Designing a minibinder against a cyanobacterial DUF4440 protein

This site on a DUF4440 domain-containing protein from Cyanophyceae poses a mixed chemical problem. Hydrophobic side chains, charged groups and exposed backbone are spread over loops, strands and helices, and a binder must cover the greasy surface without stranding polar groups away from water. Every structure and outcome here comes from computation, and nothing has been measured in a laboratory.

Target sequence: MKTANILSATSQSTHSTNLAIKGITEPVVLRYFETMNAGEYETTAALFADTGAMYPPFEEAIVGKETIAAYLKAEAKGMRLFPKEGIVRVLENKQAQFLVTGKVQTPLFGVNVSWTFVLSQEQKIISAMIKLLASPQELLKLQNKQLESYTD

Starting binder, 84 residues: MSIEDIEERIRRIDEEFAPIEEEMIRLGKRLRELRAAAERGEPVPEDELFELLADYLEEVGGFMTANDILTFLRLYEYAREHRQ

Predicted structure:
């Protein structure tokens, strides 16, 4: 009992952020998810370049740190992000691209998603694009399943 | 799985959403505008919410994101609380 608690605390508190994503070691990407899940949206927005943008699904681009912070405060509450794994590549313009896949749990249901981050050489987020990894038919089934759980 | 495989899956899903994407953006903006009005203490008539829901059904086959569903439900509760 005590040994497991000590080992667990030592392992988790000394060497990393509280989040690990297979294939991703970039601190800025890890802090994006950590601050989002902590509800610290001003801190999340500060990770972006001054003209950086978020691209949520089915919405116009959200450009600039102040606009991103306001957007997250309005729209991100109640969502939990569960990034699982990712891949890094260097683009032709030398910027780093991070493709992360995982799940977003909303108050209603969870959905598989991808996040694509592009970072500047100064390690600021230039763009964060969020895409659903579920077809329209799959999403409609999730909606219907929620309704059916309390009908005959 | 390779990055190319994941990007291909994303592209195929994007193609499936392409026919309704612009409508989803427009409908979501209407919904958020109503939410902003409610947050300012302005009335949101139930008939505007029914009209918006009908537009979702007609234009996008009833698809709504989880956020849109939650926003709609809260607006409906708001409209009922401020019913004449």
């Amino acid at each position: 009992m005590k040994t497991a608690n000590i080992l667990s605390a030592t392992s988790q508190s000394t060497h990393s952020t509280n989040l690990a994503i297979k294939g991703i070691t970039e601190p800025v990407v890890l802090r994006y998810f950590e601050t989002m899940n902590a509800g610290e949206y001003e801190t999340t927005a500060a990770l972006f370049a001054d003209t950086g943008a978020m691209y949520p699904p089915f919405e116009e681009a959200i450009v600039g740190k102040e606009t991103i912070a306001a957007y997250l405060k309005a729209e991100a509450k109640g969502m939990r992000l569960f990034p699982k794994e990712g891949i890094v590549r260097v683009l032709e313009n030398k910027q780093a691209q991070f493709l992360v896949t995982g799940k977003v749990q909303t108050p209603l249901f969870g959905v598989n998603v991808s996040w694509t981050f592009v970072l500047s050489q100064e390690q600021k987020i230039i763009s964060a694009m969020i895409k659903l990894l579920a077809s329209p038919q799959e999403l409609l089934k999730l909606q219907n399943k929620q309704l059916e759980s309390y009908t005959d | 799985m390779s990055i190319e495989d994941i990007e291909e899956r994303i592209r195929r899903i994007d193609e499936e959403f392409a026919p309704i994407e612009e409508e989803m953006i427009r409908l979501g903006k209407r919904l958020r505008e109503l939410r902003a009005a409610a947050e300012r203490g302005e009335p949101v008539p139930e008939d505007e919410l029914f009209e918006l829901l009908a537009d979702y059904l007609e234009e996008v086959g009833g698809f709504m994101t989880a956020n849109d569903i939650l926003t709609f439900l809260r607006l409906y509760e708001y409209a009922r609380e401020h019913r004449q």

The binder meets the target with its long first helix, a loop, and the beginning of its third helix. Each round mutates the current lead, initially the starting design, and mutations carry forward only when they improve on it. Target residues are identified as such, and all others belong to the binder.

1. What does Ile6→Leu + Ile69→Leu do to the starting design? The variant is predicted to bind more tightly and becomes the current lead. In the first helix, Leu6 keeps the contacts with target Leu99 and Thr101 and adds target Leu133. In the third, Leu69 still meets target Leu108 and Gln143 and now reaches target Leu147, while the Gly62 backbone gains a hydrogen bond to target Gln143. Leucine branches farther from the backbone than isoleucine and suits helices better, which may improve the fit, though neither mutation is tested alone.

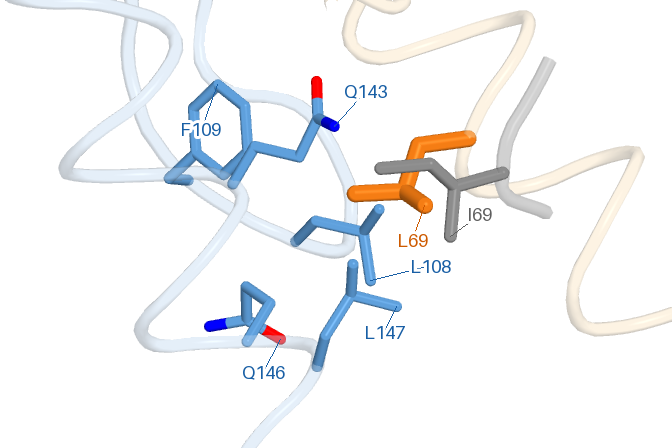
Ile69→Leu near target Leu108, Gln143 and Leu147, with the old side chain gray, the new one orange and target residues blue. The close-ups each come from a single predicted structure, whose polar contacts are dashed; the text follows the consensus of the predictions, so the two can differ.

2. How does Ile3→Phe + Ile13→Met + Phe17→Val + Gly62→His fare? It is predicted to bind far more weakly, and no reliable bound arrangement emerges. In the current lead, Ile3 touches target Ile87, Ile13 covers target Leu133 and Ala134, and Phe17 lies among target Phe58, Leu132, Ser135 and Pro136. Valine could leave much of that last patch bare, and histidine could distort the loop where Gly62 bonds to target Gln143, but both ideas are conjecture.

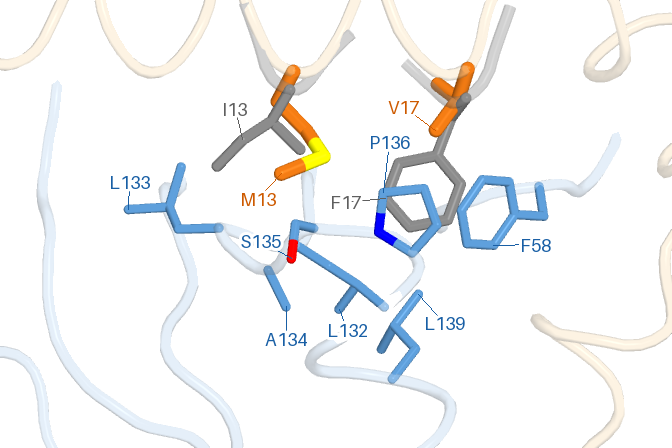
Phe17→Val + Ile13→Met beside target Phe58 and the stretch from Leu132 to Pro136.

3. Does Ile10→Val + Ile20→Tyr make a difference? Predicted binding stays about the same, so the current lead stands. The smaller Val10 trades target Leu99 and Leu133 for target Lys131, and position 20 finds no lasting partner with either side chain. Together, these first-helix mutations appear to be tolerated.

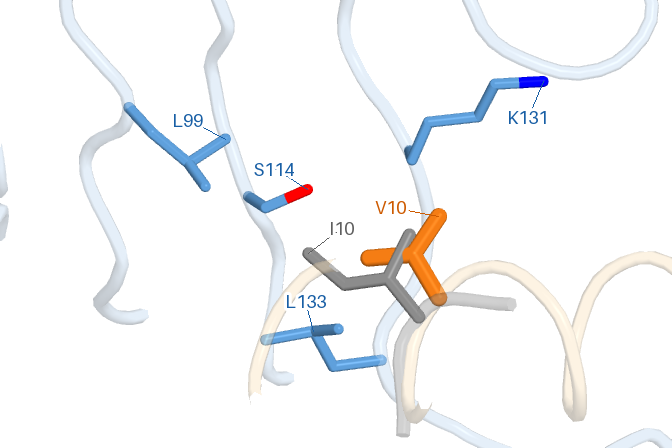
Ile10→Val among target Leu99, Ser114, Lys131 and Leu133.

4. What follows from Ile13→Val + Glu21→Val + Met24→Val + Ala66→Trp? This design is expected to bind much more weakly. Val13 loses target Ala134, while Val21 and Val24 both rest on target Phe58. In the loop, Trp66 keeps alanine's partners, target Thr106 and Phe109, and adds target Met79, Val104 and Val111. More contact need not mean a better fit: the bulky ring may crowd Asn67, which loses target Met79, and three β-branched valines may destabilize the first helix.

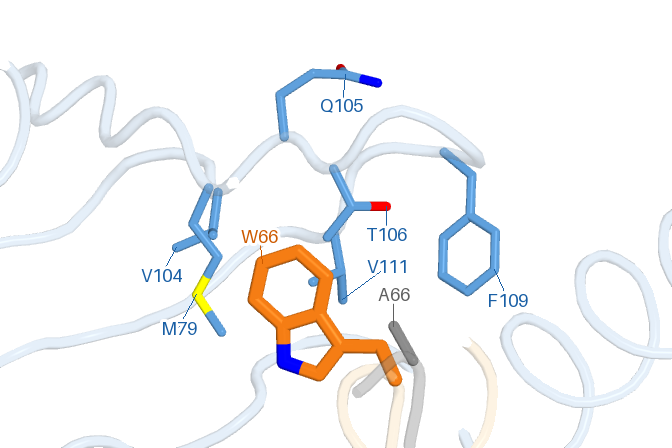
Ala66→Trp with target Met79, Val104, Thr106, Phe109 and Val111.

5. What is the effect of Ile13→Ser + Asn67→Gln? The prediction is essentially unchanged, and neither mutation is kept. Ser13 gives up packing on target Ala134 but hydrogen-bonds to the backbone of target Leu132. Gln67 retains asparagine's contacts with target Glu75 and Met79 and adds a bond to that glutamate's backbone. Meanwhile Arg9 and Ile10 lose target Leu133, so gains and losses may cancel.

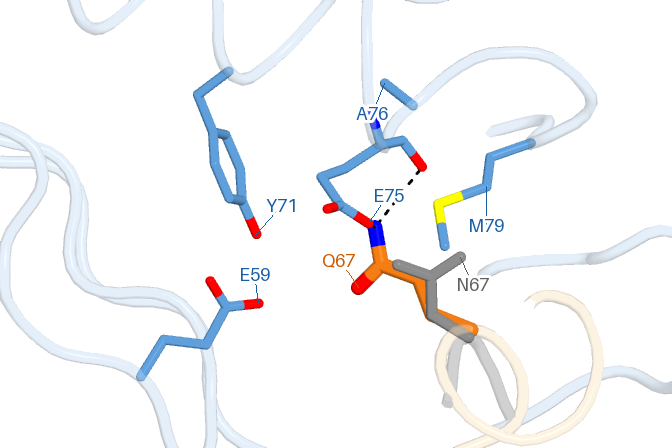
Asn67→Gln next to target Glu75 and Met79.

6. How does Glu7→Asp + Glu77→Lys compare with the current lead? It is predicted to bind more weakly. Asp7 preserves the salt bridge to target Arg89, and Lys77 loses only a glancing contact with target Tyr150. The shorter acid might pull the first helix out of place, since Ile10 leaves target Leu99, but the contacts offer no clear explanation.

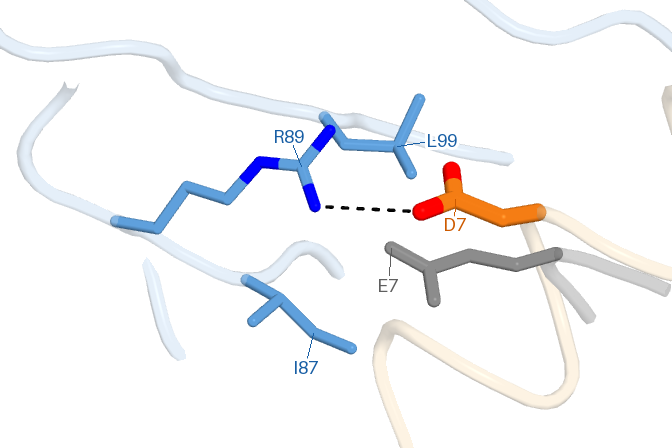
Glu7→Asp near target Ile87, Arg89 and Leu99.

7. What happens with Arg9→Leu + Glu16→Ile + Lys29→Arg + Leu69→Gln? Predicted binding is far weaker, with no dependable placement on the target. In the current lead, Arg9 bonds to the backbone of target Leu133, Glu16 touches target Pro136, Lys29 pairs with target Glu60, and Leu69 lies against target Leu108, Gln143 and Leu147. A leucine side chain cannot donate arginine's hydrogen bond, and glutamine brings a polar amide to largely greasy neighbors, so either could contribute.

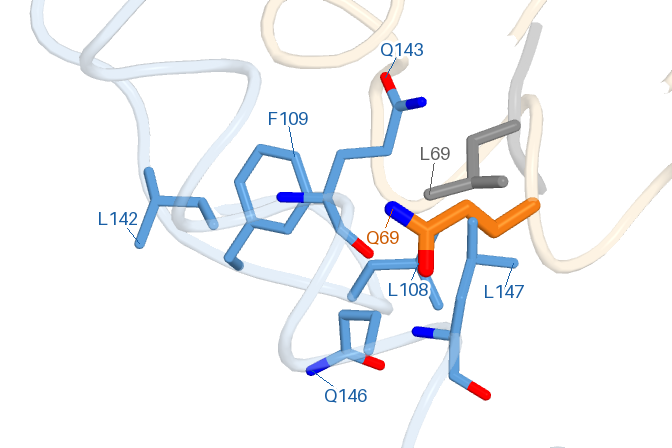
Leu69→Gln, laid onto the earlier design's pose, near target Leu108, Gln143 and Leu147.

8. Where does Leu6→Ile + Phe17→Leu leave the design? The pair is predicted to make it bind more weakly. Ile6 exchanges target Thr101 and Leu133 for target Ile87. Leu17 still touches target Phe58 and Pro136 but no longer reaches target Leu132 or Ser135. The broad aromatic ring probably fills this patch better, although the reversal at position 6 may share responsibility.

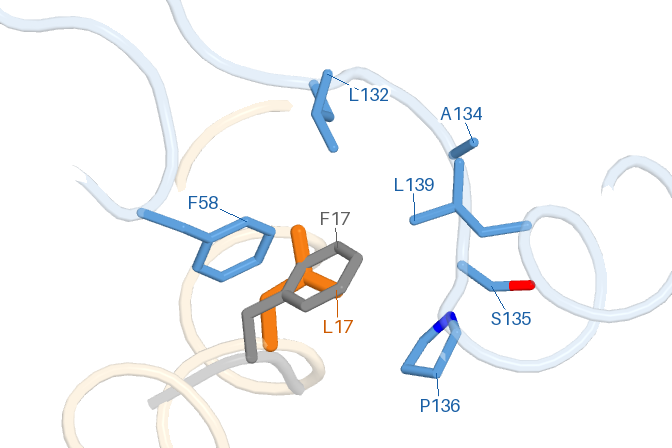
Phe17→Leu amid target Phe58, Leu132, Ser135 and Pro136.

9. What comes of Ile10→Leu + Glu21→Tyr + Leu69→Asp? The variant is computed to bind far more weakly. Leu10 swaps target Leu99 for target Lys131, and Tyr21 settles on target Phe58, which glutamate only grazes. Asp69 keeps target Leu108 but loses target Gln143 and Leu147, and the Gly62 hydrogen bond disappears too. Stripping water from a carboxylate beside hydrophobic surface is costly, making position 69 a plausible cause.

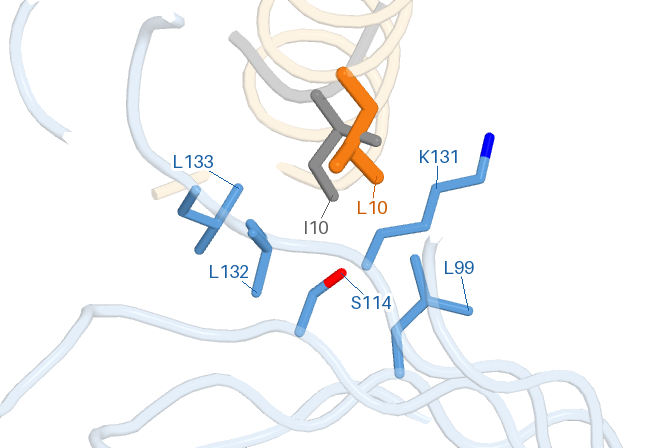
Ile10→Leu with target Leu99, Lys131 and Leu133.

10. How does the binder respond to Ile13→Ser + Ile20→Tyr + Pro45→Ser + Ala66→Pro? It is predicted to bind more tightly, and all four mutations enter the current lead. Ser13 again bonds to the backbone of target Leu132, Tyr20 reaches target Pro136 where isoleucine has no partner, and Ser45 stays off the interface. Pro66 keeps target Thr106 and Phe109 and may stiffen the loop. Since Ser13 and Tyr20 each appear in an earlier neutral round, the benefit could come from the other mutations or from the combination.

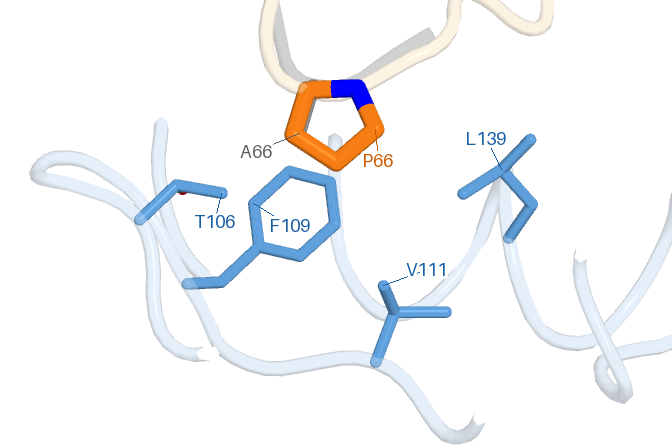
Ala66→Pro beside target Thr106, Phe109 and Val111.

11. Does Leu6→Tyr + Glu16→Trp + Pro66→Gln shift the balance? Modelled binding is about level, and the current lead remains. Tyr6 adds hydrogen bonds to the backbone of target Glu85 and Gly86, Trp16 spreads from target Pro136 onto target Ala134 and Ser135, and Gln66 bonds to target Thr106. These additions may only repay the cost of shedding water and losing proline's rigidity.

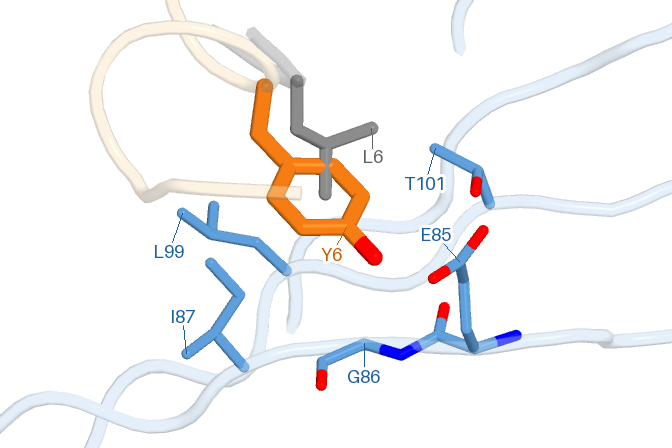
Leu6→Tyr near target Glu85, Gly86, Ile87, Leu99 and Thr101.

12. What results from Phe17→Leu + Phe63→Tyr + Leu69→Ile + Arg74→Glu? The design is predicted to bind much more weakly, and its position on the target becomes uncertain. In the current lead, Phe17 spans a patch including target Phe58, Leu132 and Pro136, Phe63 covers target Pro136, Leu139 and Leu140, and Leu69 meets target Leu108 and Gln143. Arg74 has no consistent partner. Disturbing three hydrophobic contacts at once is the likely problem, though their shares cannot be separated.

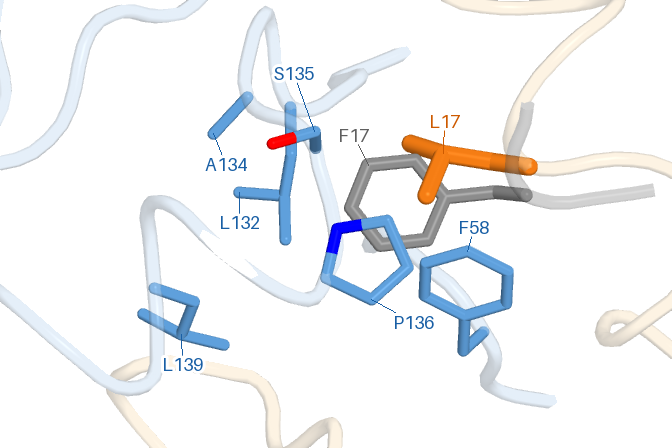
Phe17→Leu with target Phe58, Leu132, Pro136 and Leu139.

13. What about Leu6→Gly + Arg32→Glu + Asn67→Ser + Leu70→Tyr? Predicted binding weakens sharply. Lacking a side chain, Gly6 gives up nearly all the packing on target Ile87, Leu99 and Thr101. Glu32 loses the salt bridge to target Glu59 and brings negative charge near target Glu75. Ser67 loses the backbone bond to target Glu75 and the contact with target Met79, while Tyr70 retains target Pro107 and Leu108. Lost packing and repulsion probably compound each other.

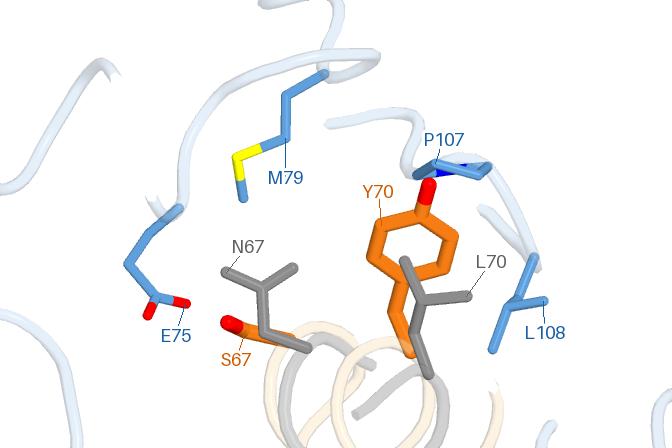
Leu70→Tyr + Asn67→Ser beside target Glu75, Met79, Pro107 and Leu108.

14. How does Asp5→Ser + Thr65→Ala turn out? It is predicted to bind about as tightly as the current lead and is not adopted. Position 5 has no stable target contact before or after. Ala65 only brushes target Phe58, against which threonine packs, suggesting that this loop contact matters little.

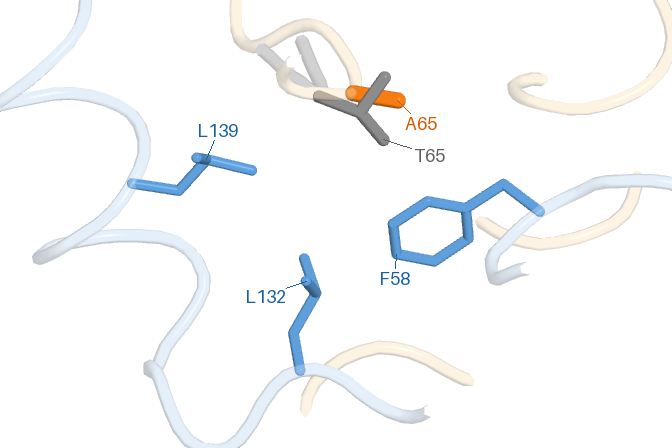
Thr65→Ala near target Phe58, Leu132 and Leu139.

15. What does Glu7→Trp + Lys29→His + Leu69→His bring? The variant is expected to bind more weakly. Trp7 replaces the salt bridge to target Arg89 with packing on target Gln97 and Leu99, and His29 loses the bridge to target Glu60. His69 keeps leucine's partners and adds target Phe109, but is more polar. The new packing apparently fails to offset the lost charge pairs or the added polarity.

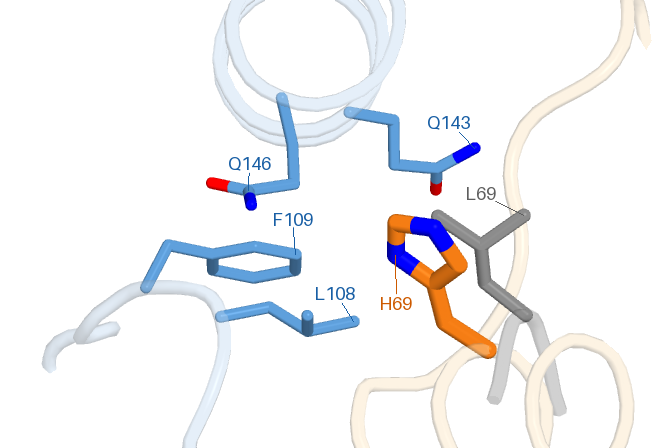
Leu69→His among target Leu108, Phe109, Gln143 and Gln146.

16. What changes with Glu16→Lys + Thr65→Ala + Asn67→Met? This design is predicted to bind more tightly and takes over as the current lead. Position 16 moves from target Pro136 to target Ser135. Met67 gives up the backbone bond to target Glu75 and packs against target Met79 and Thr106, where a flexible nonpolar chain may fit better. Ala65 again only skims target Phe58, but Phe63 regains that contact. Given round 14, Lys16 or Met67 seems the likelier source of the gain, though neither is isolated.

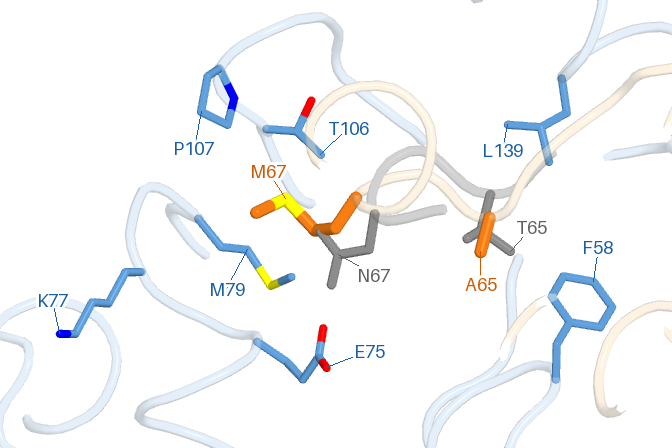
Asn67→Met + Thr65→Ala with target Phe58, Glu75, Met79 and Thr106.

17. How does Ser13→Ala + Arg32→Lys + Phe63→Gln + Leu70→Met perform? It is predicted to bind more weakly and is set aside. Without a hydroxyl, Ala13 loses the hydrogen bonds to the backbone of target Leu132 and Ala134. Gln63 loses target Phe58 and places an amide against target Pro136, Leu139 and Leu140. Lys32 keeps the salt bridge to target Glu59 and Met70 keeps target Pro107 and Leu108, so suspicion falls mainly on positions 13 and 63.

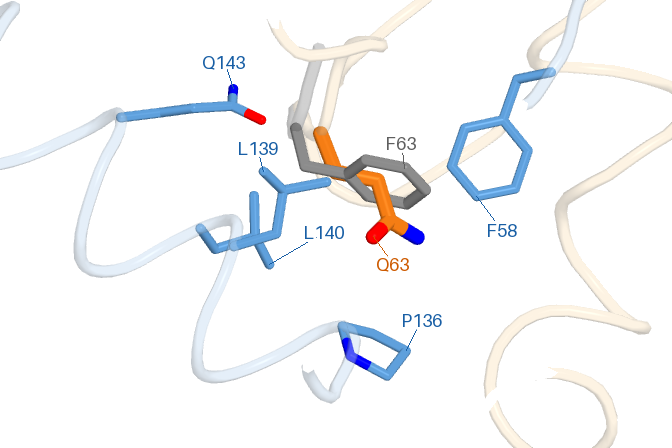
Phe63→Gln near target Phe58, Pro136, Leu139 and Leu140.

The best design overall comes from round 16 and is predicted to bind far more tightly than the start, with a confidently modelled interface. It carries Ile6→Leu + Ile13→Ser + Glu16→Lys + Ile20→Tyr + Pro45→Ser + Thr65→Ala + Ala66→Pro + Asn67→Met + Ile69→Leu.

Final sequence: MSIEDLEERIRRSDEKFAPYEEEMIRLGKRLRELRAAAERGEPVSEDELFELLADYLEEVGGFMAPMDLLTFLRLYEYAREHRQ

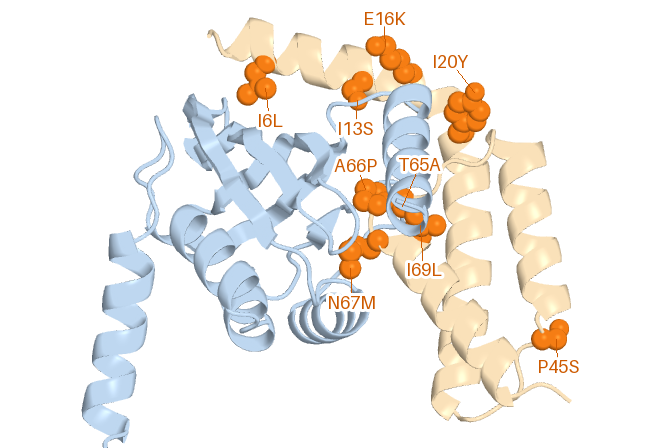
The whole final complex, with the target pale blue, the binder pale orange and side chains that differ from the start as orange spheres.

The predictions favor a hydrophobic center built on Phe17 and Phe63, both against target Phe58 and Pro136. Around it they favor leucine at position 6 on target Leu99 and Thr101, leucine at 69 on target Leu108 and Gln143, a compact proline at 66 beside target Phe109, and methionine at 67 on target Met79. The favored polar groups have specific partners: Ser13 bonds to exposed target backbone, while Glu7, Asp14, Lys29, Arg32 and Arg35 pair with target Arg89, Lys131, Glu60, Glu59 and Glu75, respectively.

Because the mutations come in groups, each preference is an inference. On that basis, the predictions argue against shrinking Phe17, removing the side chain at 6, making 63 or 69 polar, putting tryptophan at 66, breaking the salt bridges, or placing an acid at 32 near the target's glutamates. Larger side chains that simply touch more of the target do not reliably improve predicted binding.